# Substitutions in a nanobody against C. elegans F13C5.5

The target was the uncharacterized protein F13C5.5 from Caenorhabditis elegans.

Target sequence, possibly a single domain: EICPMDKHAICNTGHLSCTCSVSQEDEAPVPEISCNALIARDLETGNFPVVSVEFDLNNSAEALEEFPEDAFRDKISSSLRVDEEDVIVLRTSCVGTDDTLTIQFVILKKDTNSSALPFAIEDLIDAESIATRMKAMGHLSQIANLDVDTIEYTEELVDLEFEPSNLE

Starting nanobody, numbered sequentially rather than by an antibody scheme: QVQLQESGGGLVQPGGSLRLSCAASGFTFSDYWMSWVRQAPGKGLEVVSDISSGGGKTDYADSVKGRFTISRDNAKNTLYLQMNSLKPEDTAVYYCAKYGRTELRYFDSRGPGTQVTVSS

Structure prediction before any mutation:
């Protein structure tokens, strides 16, 4: 249960989002974390591989009103010894009925001329290398007080920013 | 061509202090995390301290916390290590190292090192 409301709404699950619905009770059990409240970033990007981090929200200790993106970027950048400003969170989404929050990001190489979308693949640090290094480090089991379930890279194609159909 | 050159090592008595410097050239110094790494006689390399590209984040090996301070001056392309309360166990060759971006968390360059000897 990750909906941000007292009524146990079930987050609506689309492709990379979750489904919320409202409980029938007058007073719902205390919600722990709402996936819908954690969706903070939905940037359309070009066609390039990304790193995906999935968080298991069933074991989270604290309710959050929003995804702590700054803490996420801080942990990623300091763990990998890159600059926080080069860690670009592209999308947050929910999968299933409140089980998993997914964060997708890339890391820019230094000495590139562009930090704006769409990114060229050659301006990005290789996503497979990032995911491999993160998994090898062994102490990224929790980021921003959220339990990490999986770290993968994907050849997921992300459309360019500001397509009308992607705005809802 | 990346160049890193350490200086400031020497012989010092226990409890003493030294300040190491590392002059950097051949790359944009302010874009990279930097590190001091040491190798004691007969031992492997130990990361002593890391500092973020802007200097705002630092990390230290447990063995030196509270005694060593890493810093950088991006205007002078120089990395520093202030070492206080030195112990014989700190005797080592100290290297200035640059983190790479091809293999994350790996050093892609280091200098020739400077010897620090802590002895009575």
């Amino acid at each position: 249960e990750i909906c941000p409301m007292d009524k146990h709404a079930i987050c609506n699950t689309g492709h990379l989002s979750c489904t919320c619905s409202v409980s029938q009770e007058d007073e719902a059990p205390v919600p722990e974390i709402s996936c819908n409240a954690l969706i903070a970033r939905d940037l359309e990007t070009g066609n390039f591989p990304v790193v995906s981090v999935e968080f298991d929200l069933n074991n989270s200790a604290e309710a959050l009103e929003e995804f702590p993106e700054d803490a996420f970027r801080d942990k990623i950048s300091s763990s990998l010894r890159v600059d926080e400003e080069d860690v670009i969170v592209l999308r947050t989404s929910c999968v299933g009925t409140d089980d998993t929050l997914t964060i997708q990001f890339v890391i820019l190489k230094k000495d590139t001329n562009s930090s704006a979308l769409p990114f060229a693949i050659e301006d990005l640090i290789d996503a497979e290398s990032i995911a491999t290094r993160m998994k090898a480090m062994g102490h990224l089991s929790q980021i921003a007080n959220l339990d990490v379930d999986t770290i993968e890279y994907t050849e997921e194609l992300v459309d360019l920013e500001f397509e009308p159909s992607n705005l809802e | 061509q990346v160049q890193l050159q350490e200086s400031g090592g020497g012989l010092v008595q226990p409890g003493g202090s030294l300040r190491l410097s590392c002059a950097a050239s051949g790359f944009t110094f302010s874009d990279y995390w930097m590190s001091w790494v040491r190798q004691a006689p007969g031992k492997g390399l130990e990361v002593v301290s890391d500092i973020s590209s802007g200097g705002g984040k630092t990390d230290y090996a447990d063995s030196v916390k509270g005694r060593f301070t890493i810093s950088r001056d991006n205007a002078k392309n120089t990395l520093y290590l202030q070492m206080n309360s030195l112990k014989p166990e700190d005797t080592a060759v100290y290297y200035c190292a640059k983190y790479g971006r091809t293999e994350l968390r790996y050093f892609d360059s280091r200098g020739p090192g400077t010897q620090v000897t802590v002895s009575s």

All structures were computed models, and all binding outcomes were predictions drawn from them, not measurements.

## Mutant 1: Asp59Tyr

When Asp59Tyr was made in CDR2, the binder was predicted to bind about equally well. Asp59 had formed a salt bridge with target Arg81, whereas the tyrosine lay against target Ser78 and Arg81 in a shifted pose. The added packing may have offset the lost charge pair. The starting design remained the current lead.

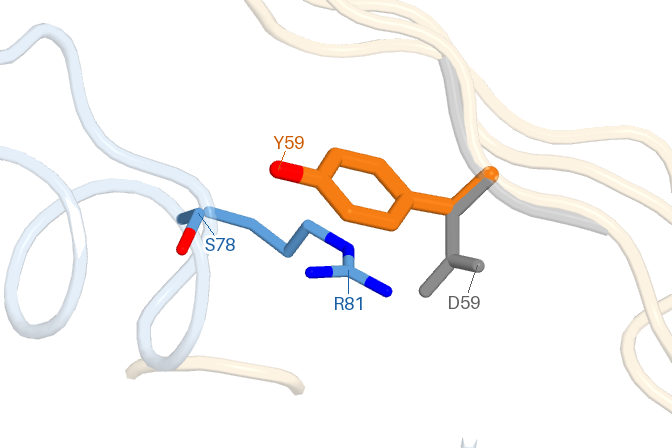
Asp59Tyr near target Ser78 and Arg81, with the old binder overlaid on the new pose, the old side chain gray, the new one orange and target residues blue. In every panel, a dashed line is a polar contact in that particular model; the text counts only contacts that most of the models share.

## Mutant 2: Arg101Tyr/Thr102Pro

After the binder underwent Arg101Tyr/Thr102Pro in CDR3, its complex was expected to form more readily. Arg101 had paired with target Asp86 but also sat near the positive target Lys110. Tyr101 rested against target Lys109 and Ile125 and hydrogen-bonded to the Lys110 backbone. Pro102 reached target Leu80, Ile125 and Arg133, where threonine had made no lasting contact.

Less repulsion and more nonpolar packing plausibly helped, though neither substitution was tested alone. This mutant became the current lead.

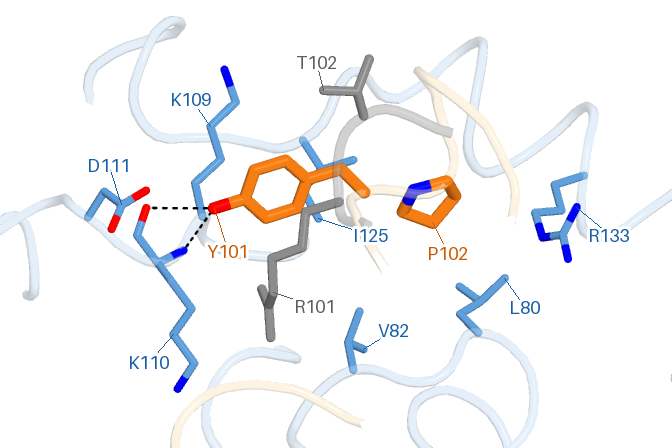
Arg101Tyr/Thr102Pro among target Leu80, Lys109, Lys110, Ile125 and Arg133.

## Mutant 3: Glu103Asp

With Glu103Asp in CDR3, the modeled binder appeared to match the current lead. Glu103 had touched target Asp126 and Ser129, while the shorter aspartate met target Phe162 in an altered pose. Binder framework residues Gln39 and Leu45 also reached the target's C-terminal end. These contacts brought no clear advantage, and the substitution was dropped.

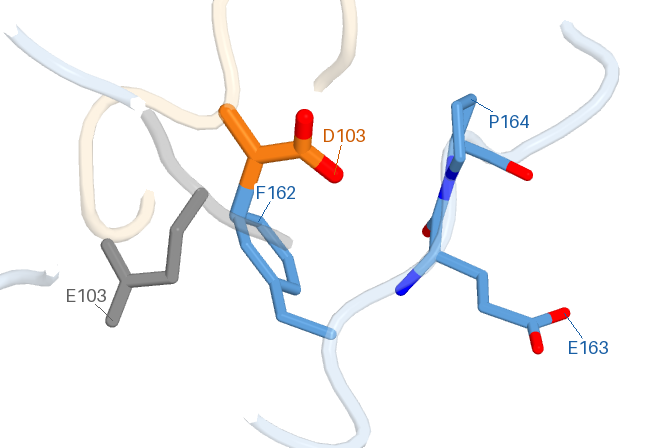
Glu103Asp near target Phe162, Glu163 and Pro164, with the old binder overlaid on the new pose.

## Mutant 4: Tyr32Gln/Ser53Tyr

Predicted binding after Tyr32Gln/Ser53Tyr was far worse than that of the current lead. Tyr32 in CDR1 had leaned on target Lys110, and Ser53 in CDR2 had hydrogen-bonded to target Asp83. The mutant could not be placed reliably, so there were no new contacts to explain the loss. A bulky ring may not have fitted where serine sat, but losing Tyr32 could also have mattered. Neither substitution was kept.

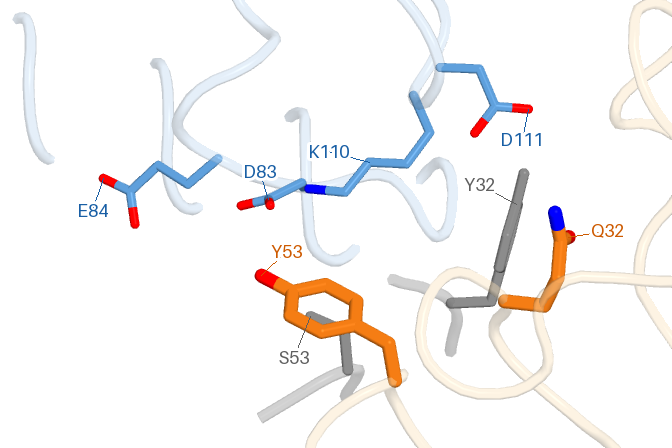
Tyr32Gln/Ser53Tyr with target Asp83, Glu84, Lys110 and Asp111.

## Mutant 5: Asp31Lys/Tyr101Asp

When Asp31Lys/Tyr101Asp was introduced, the binder was predicted to bind worse. In CDR1, Lys31 preserved the contact with target Lys110, added a hydrogen bond to it through its own backbone, and formed a salt bridge with target Asp111. Asp101, however, lost the tyrosine's hold on target Lys109, Lys110 and Ile125. Removing the ring probably cost more than the new charge pair returned, and the current lead stood.

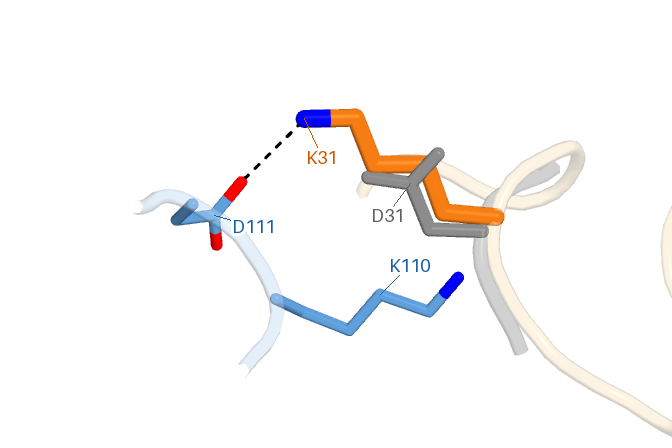
Asp31Lys beside target Lys110 and Asp111.

## Mutant 6: Ser52Arg/Pro102Thr

Once the binder underwent Ser52Arg/Pro102Thr, its complex was expected to form slightly more readily. The long Arg52 side chain in CDR2 formed a salt bridge with target Asp74, where serine had lacked a partner. Restoring Thr102 gave up the proline's packing. As the pose adjusted, binder Tyr101 met target Val82 and exchanged its hydrogen bond to the backbone of target Lys110 for one to that of Asp83.

Either substitution could have produced the small gain. This mutant became the current lead, differing from the start by Ser52Arg/Arg101Tyr.

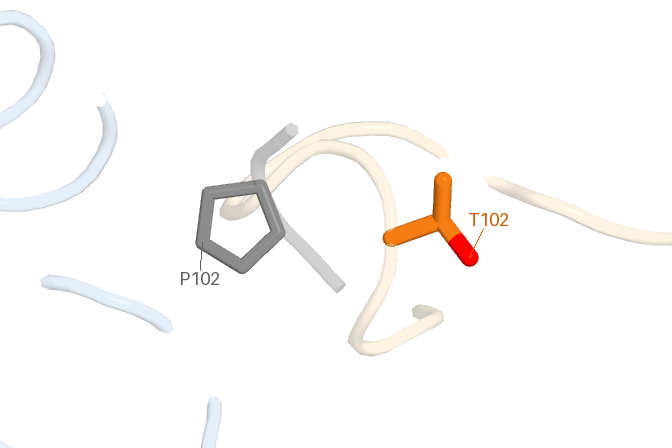
Pro102Thr with the old binder overlaid on the new pose and no target residue near enough to draw.

## Mutant 7: Tyr32Gln/Trp33Tyr/Leu104Trp/Arg105Ser

With Tyr32Gln/Trp33Tyr/Leu104Trp/Arg105Ser in place, the modeled binder fell far short of the current lead. In CDR1, Gln32 still touched target Lys110. Trp33 had covered target Ser78, Arg81 and Val82 and hydrogen-bonded to the Val82 backbone; Tyr33 stayed nearby but lost that bond and the Ser78 contact.

In CDR3, Trp104 occupied the leucine's patch of target Leu80, Ile125 and Ile130, with a hydrogen bond to target Ser129 replacing one to Arg133. Ser105 lost the arginine's bond to the target Ser79 backbone and its packing against Arg81 and Met137. The losses at binder positions 33 and 105 were plausible causes, although the pose also moved. All four substitutions were discarded.

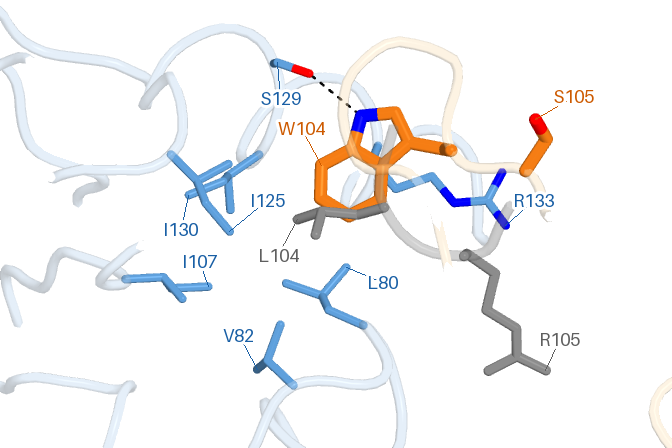
Leu104Trp/Arg105Ser near target Leu80, Ile125, Ser129, Ile130 and Arg133.

## Mutant 8: Arg52Ser/Tyr106Trp

Computed binding after Arg52Ser/Tyr106Trp was on par with that of the current lead. Ser52 gave up the salt bridge to target Asp74. In CDR3, Trp106 only grazed target Arg133, which tyrosine had both packed against and hydrogen-bonded to. Binder Glu103 gained a salt bridge with that arginine, and binder Arg105 a backbone hydrogen bond with target Leu80, perhaps compensating. The pair was not adopted.

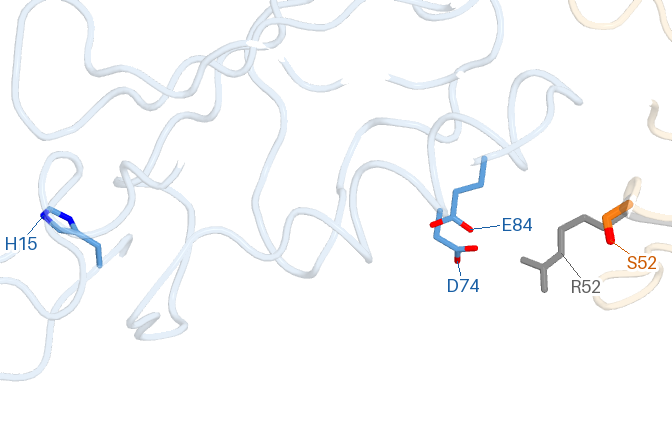
Arg52Ser with target His15, Asp74 and Glu84.

## Mutant 9: Asp31Glu/Trp33Leu/Lys57Thr/Arg105Trp

When Asp31Glu/Trp33Leu/Lys57Thr/Arg105Trp was made, the binder was predicted to bind far worse. In the current lead, Asp31 and Lys57 had formed salt bridges with target Lys110 and Asp74, respectively, while Trp33 and Arg105 both lay against target Arg81. No dependable pose emerged to show which loss mattered. As in mutant 7, replacing Trp33 and Arg105 accompanied a large decline, suggesting that at least one was important. Nothing was carried forward.

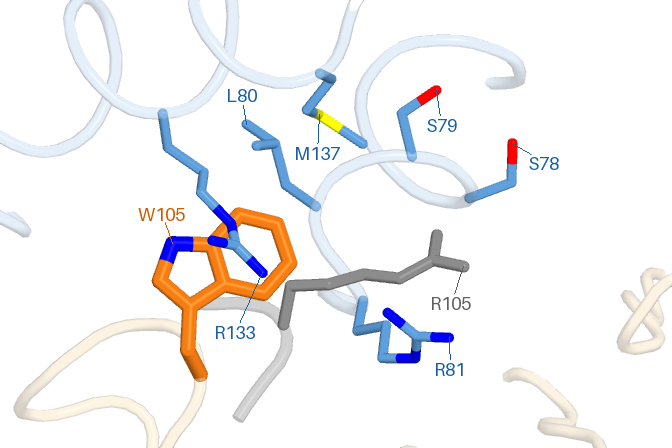
Arg105Trp near target Ser79, Leu80, Arg81, Arg133 and Met137.

## Mutant 10: Arg52Ser/Gly54Arg/Gly55Ser/Thr102Asp/Glu103Ser

After the binder underwent Arg52Ser/Gly54Arg/Gly55Ser/Thr102Asp/Glu103Ser, its complex was expected to form slightly more readily. CDR2 lost the bridge from position 52 to target Asp74, but Arg54 paired with target Asp83 and Glu85, which glycine had not engaged, despite approaching target Lys110. Asp102 brushed target Lys109 and Ile125, while Ser55 and Ser103 found no consistent partner.

Elsewhere, binder Lys57 gained a bridge to target Glu84, and binder Leu104 added packing against target Ser129 and Arg133. The gain could not be assigned to any one substitution, and all five entered the current lead.

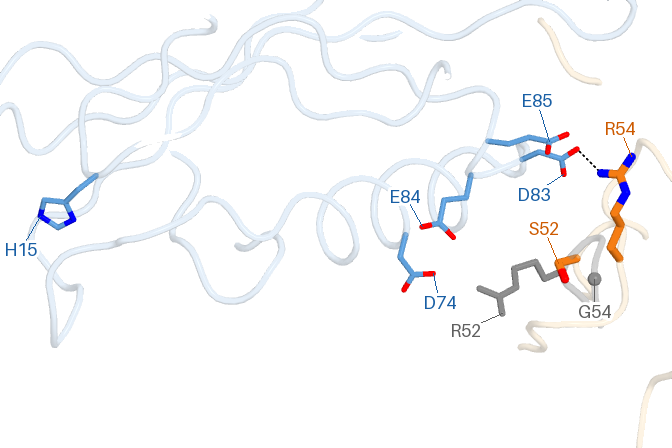
Arg52Ser/Gly54Arg with target Asp74, Asp83, Glu84 and Glu85.

## Mutant 11: Tyr99Asp/Tyr101Phe

With Tyr99Asp/Tyr101Phe in CDR3, the modeled binder appeared to underperform the current lead by a wide margin. Asp99 still touched target Arg81 and gained a salt bridge with target Arg133. Phe101, lacking a hydroxyl, lost the tyrosine's hydrogen bonds to target Asp86 and the Asp83 backbone and moved toward target Leu80 and Ile130.

The altered pose also broke the bridges from binder Arg54 to target Glu85 and from binder Asp59 to target Arg81. One or both tyrosines probably helped to position the binder, and both were retained.

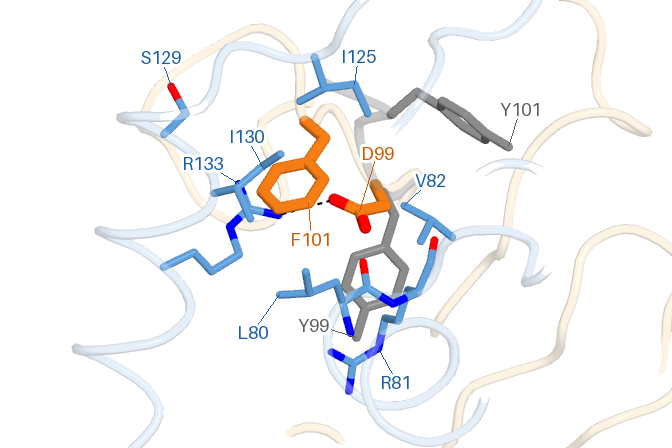
Tyr99Asp/Tyr101Phe near target Leu80, Arg81, Val82, Ile130 and Arg133, with the old binder overlaid on the new pose.

## Mutant 12: Tyr32Trp

Predicted binding after Tyr32Trp was worse than that of the current lead. Tyr32 had only skimmed target Lys110 and Asp111, and tryptophan settled against Lys110. Meanwhile, binder Lys57 lost its bridge to target Glu84, and binder Arg105 its packing against target Leu80. The larger ring may have disturbed the fit, although the contacts offered no clear explanation. The substitution was rejected.

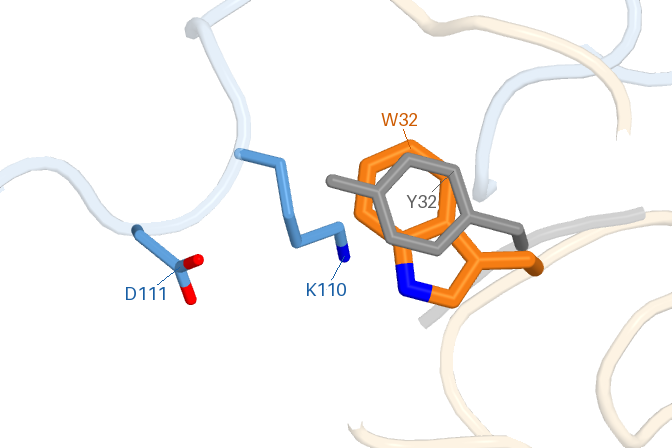
Tyr32Trp beside target Lys110 and Asp111.

## Mutant 13: Ser55Gly/Asp102Gln/Tyr106Gln

When Ser55Gly/Asp102Gln/Tyr106Gln was made, the binder was predicted to bind about as well. Position 55 remained without a partner, Gln102 lost the faint contacts with target Lys109 and Ile125, and Gln106 met target Arg133 more lightly than tyrosine had. These positions seemed tolerant, though a bridge gained between binder Asp31 and target Lys110 may have masked a cost. The current lead was unchanged.

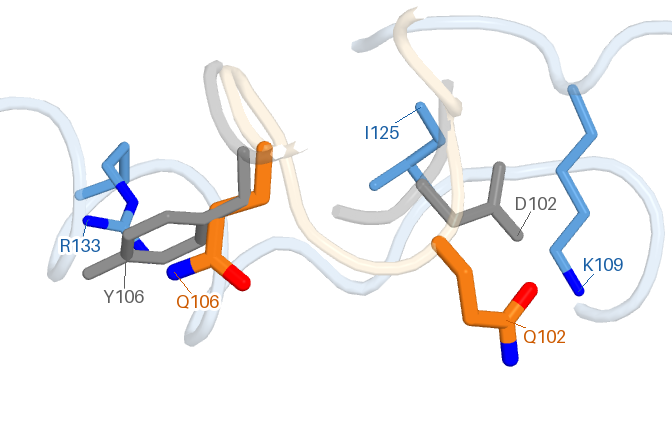
Asp102Gln/Tyr106Gln with target Lys109, Ile125 and Arg133.

## Mutant 14: Arg54Ser/Ser55Gly

After the binder underwent Arg54Ser/Ser55Gly, its complex was expected to form about as readily. Ser54 lost the salt bridges with target Asp83 and Glu85, along with the unfavorable proximity to target Lys110, and position 55 stayed unengaged. Charge pairs must repay the cost of shedding water, so these may have been worth little overall. That cast doubt on Arg54 as the source of mutant 10's gain. The current lead was kept.

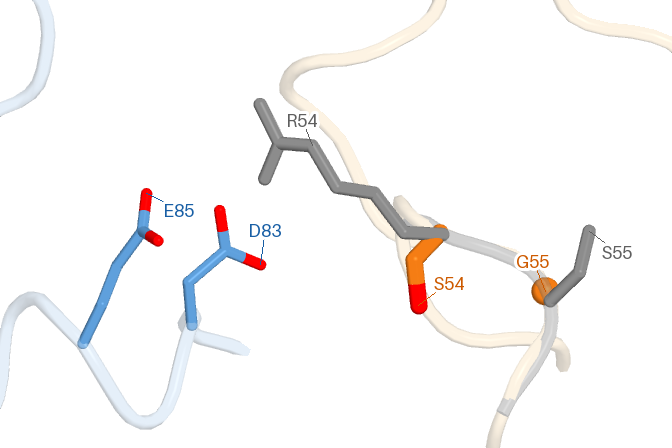
Arg54Ser/Ser55Gly near target Asp83 and Glu85.

## The final design and what the predictions favored

The best design was mutant 10, which carried Gly54Arg/Gly55Ser/Arg101Tyr/Thr102Asp/Glu103Ser relative to the start. It was predicted to bind far better than the starting nanobody, with a confidently modeled interface.

Final sequence: QVQLQESGGGLVQPGGSLRLSCAASGFTFSDYWMSWVRQAPGKGLEVVSDISSRSGKTDYADSVKGRFTISRDNAKNTLYLQMNSLKPEDTAVYYCAKYGYDSLRYFDSRGPGTQVTVSS

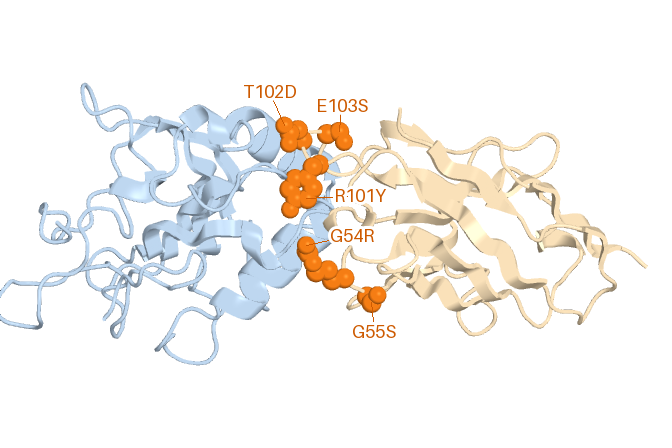
The whole final complex, with the target pale blue, the binder pale orange and side chains that differ from the start as orange spheres.

The predictions favored a binder that surrounded target Arg81 with the aromatic Trp33 and Tyr99, the acidic Asp50 and Asp59, and the long Arg105, which also bonded to the target backbone. Of these, position 59 accepted tyrosine, and position 50 was never varied. They also favored tyrosine at binder position 101, combining packing against target Val82 and Ile125 with hydrogen bonds to Asp83 and Asp86. The nonpolar binder Leu104 covered target Leu80, Ile125 and Ile130.

In CDR2, the small, polar Ser53 and positive Lys57 suited the target's acidic Asp74, Asp83 and Glu84. Extra arginines at binder positions 52 or 54 seemed optional, and positions 55, 102, 103 and 106 tolerated the alternatives tried.

The predictions disfavored tryptophan at binder position 32. They also disfavored combinations that replaced Trp33 and Arg105, removed Tyr101 from the improved designs, or paired Gln32 with a bulky Tyr53, although individual blame remained uncertain. New salt bridges did not rescue the mutants that lost Tyr101, so preserving rings that both packed and hydrogen-bonded appeared more valuable than adding charge pairs.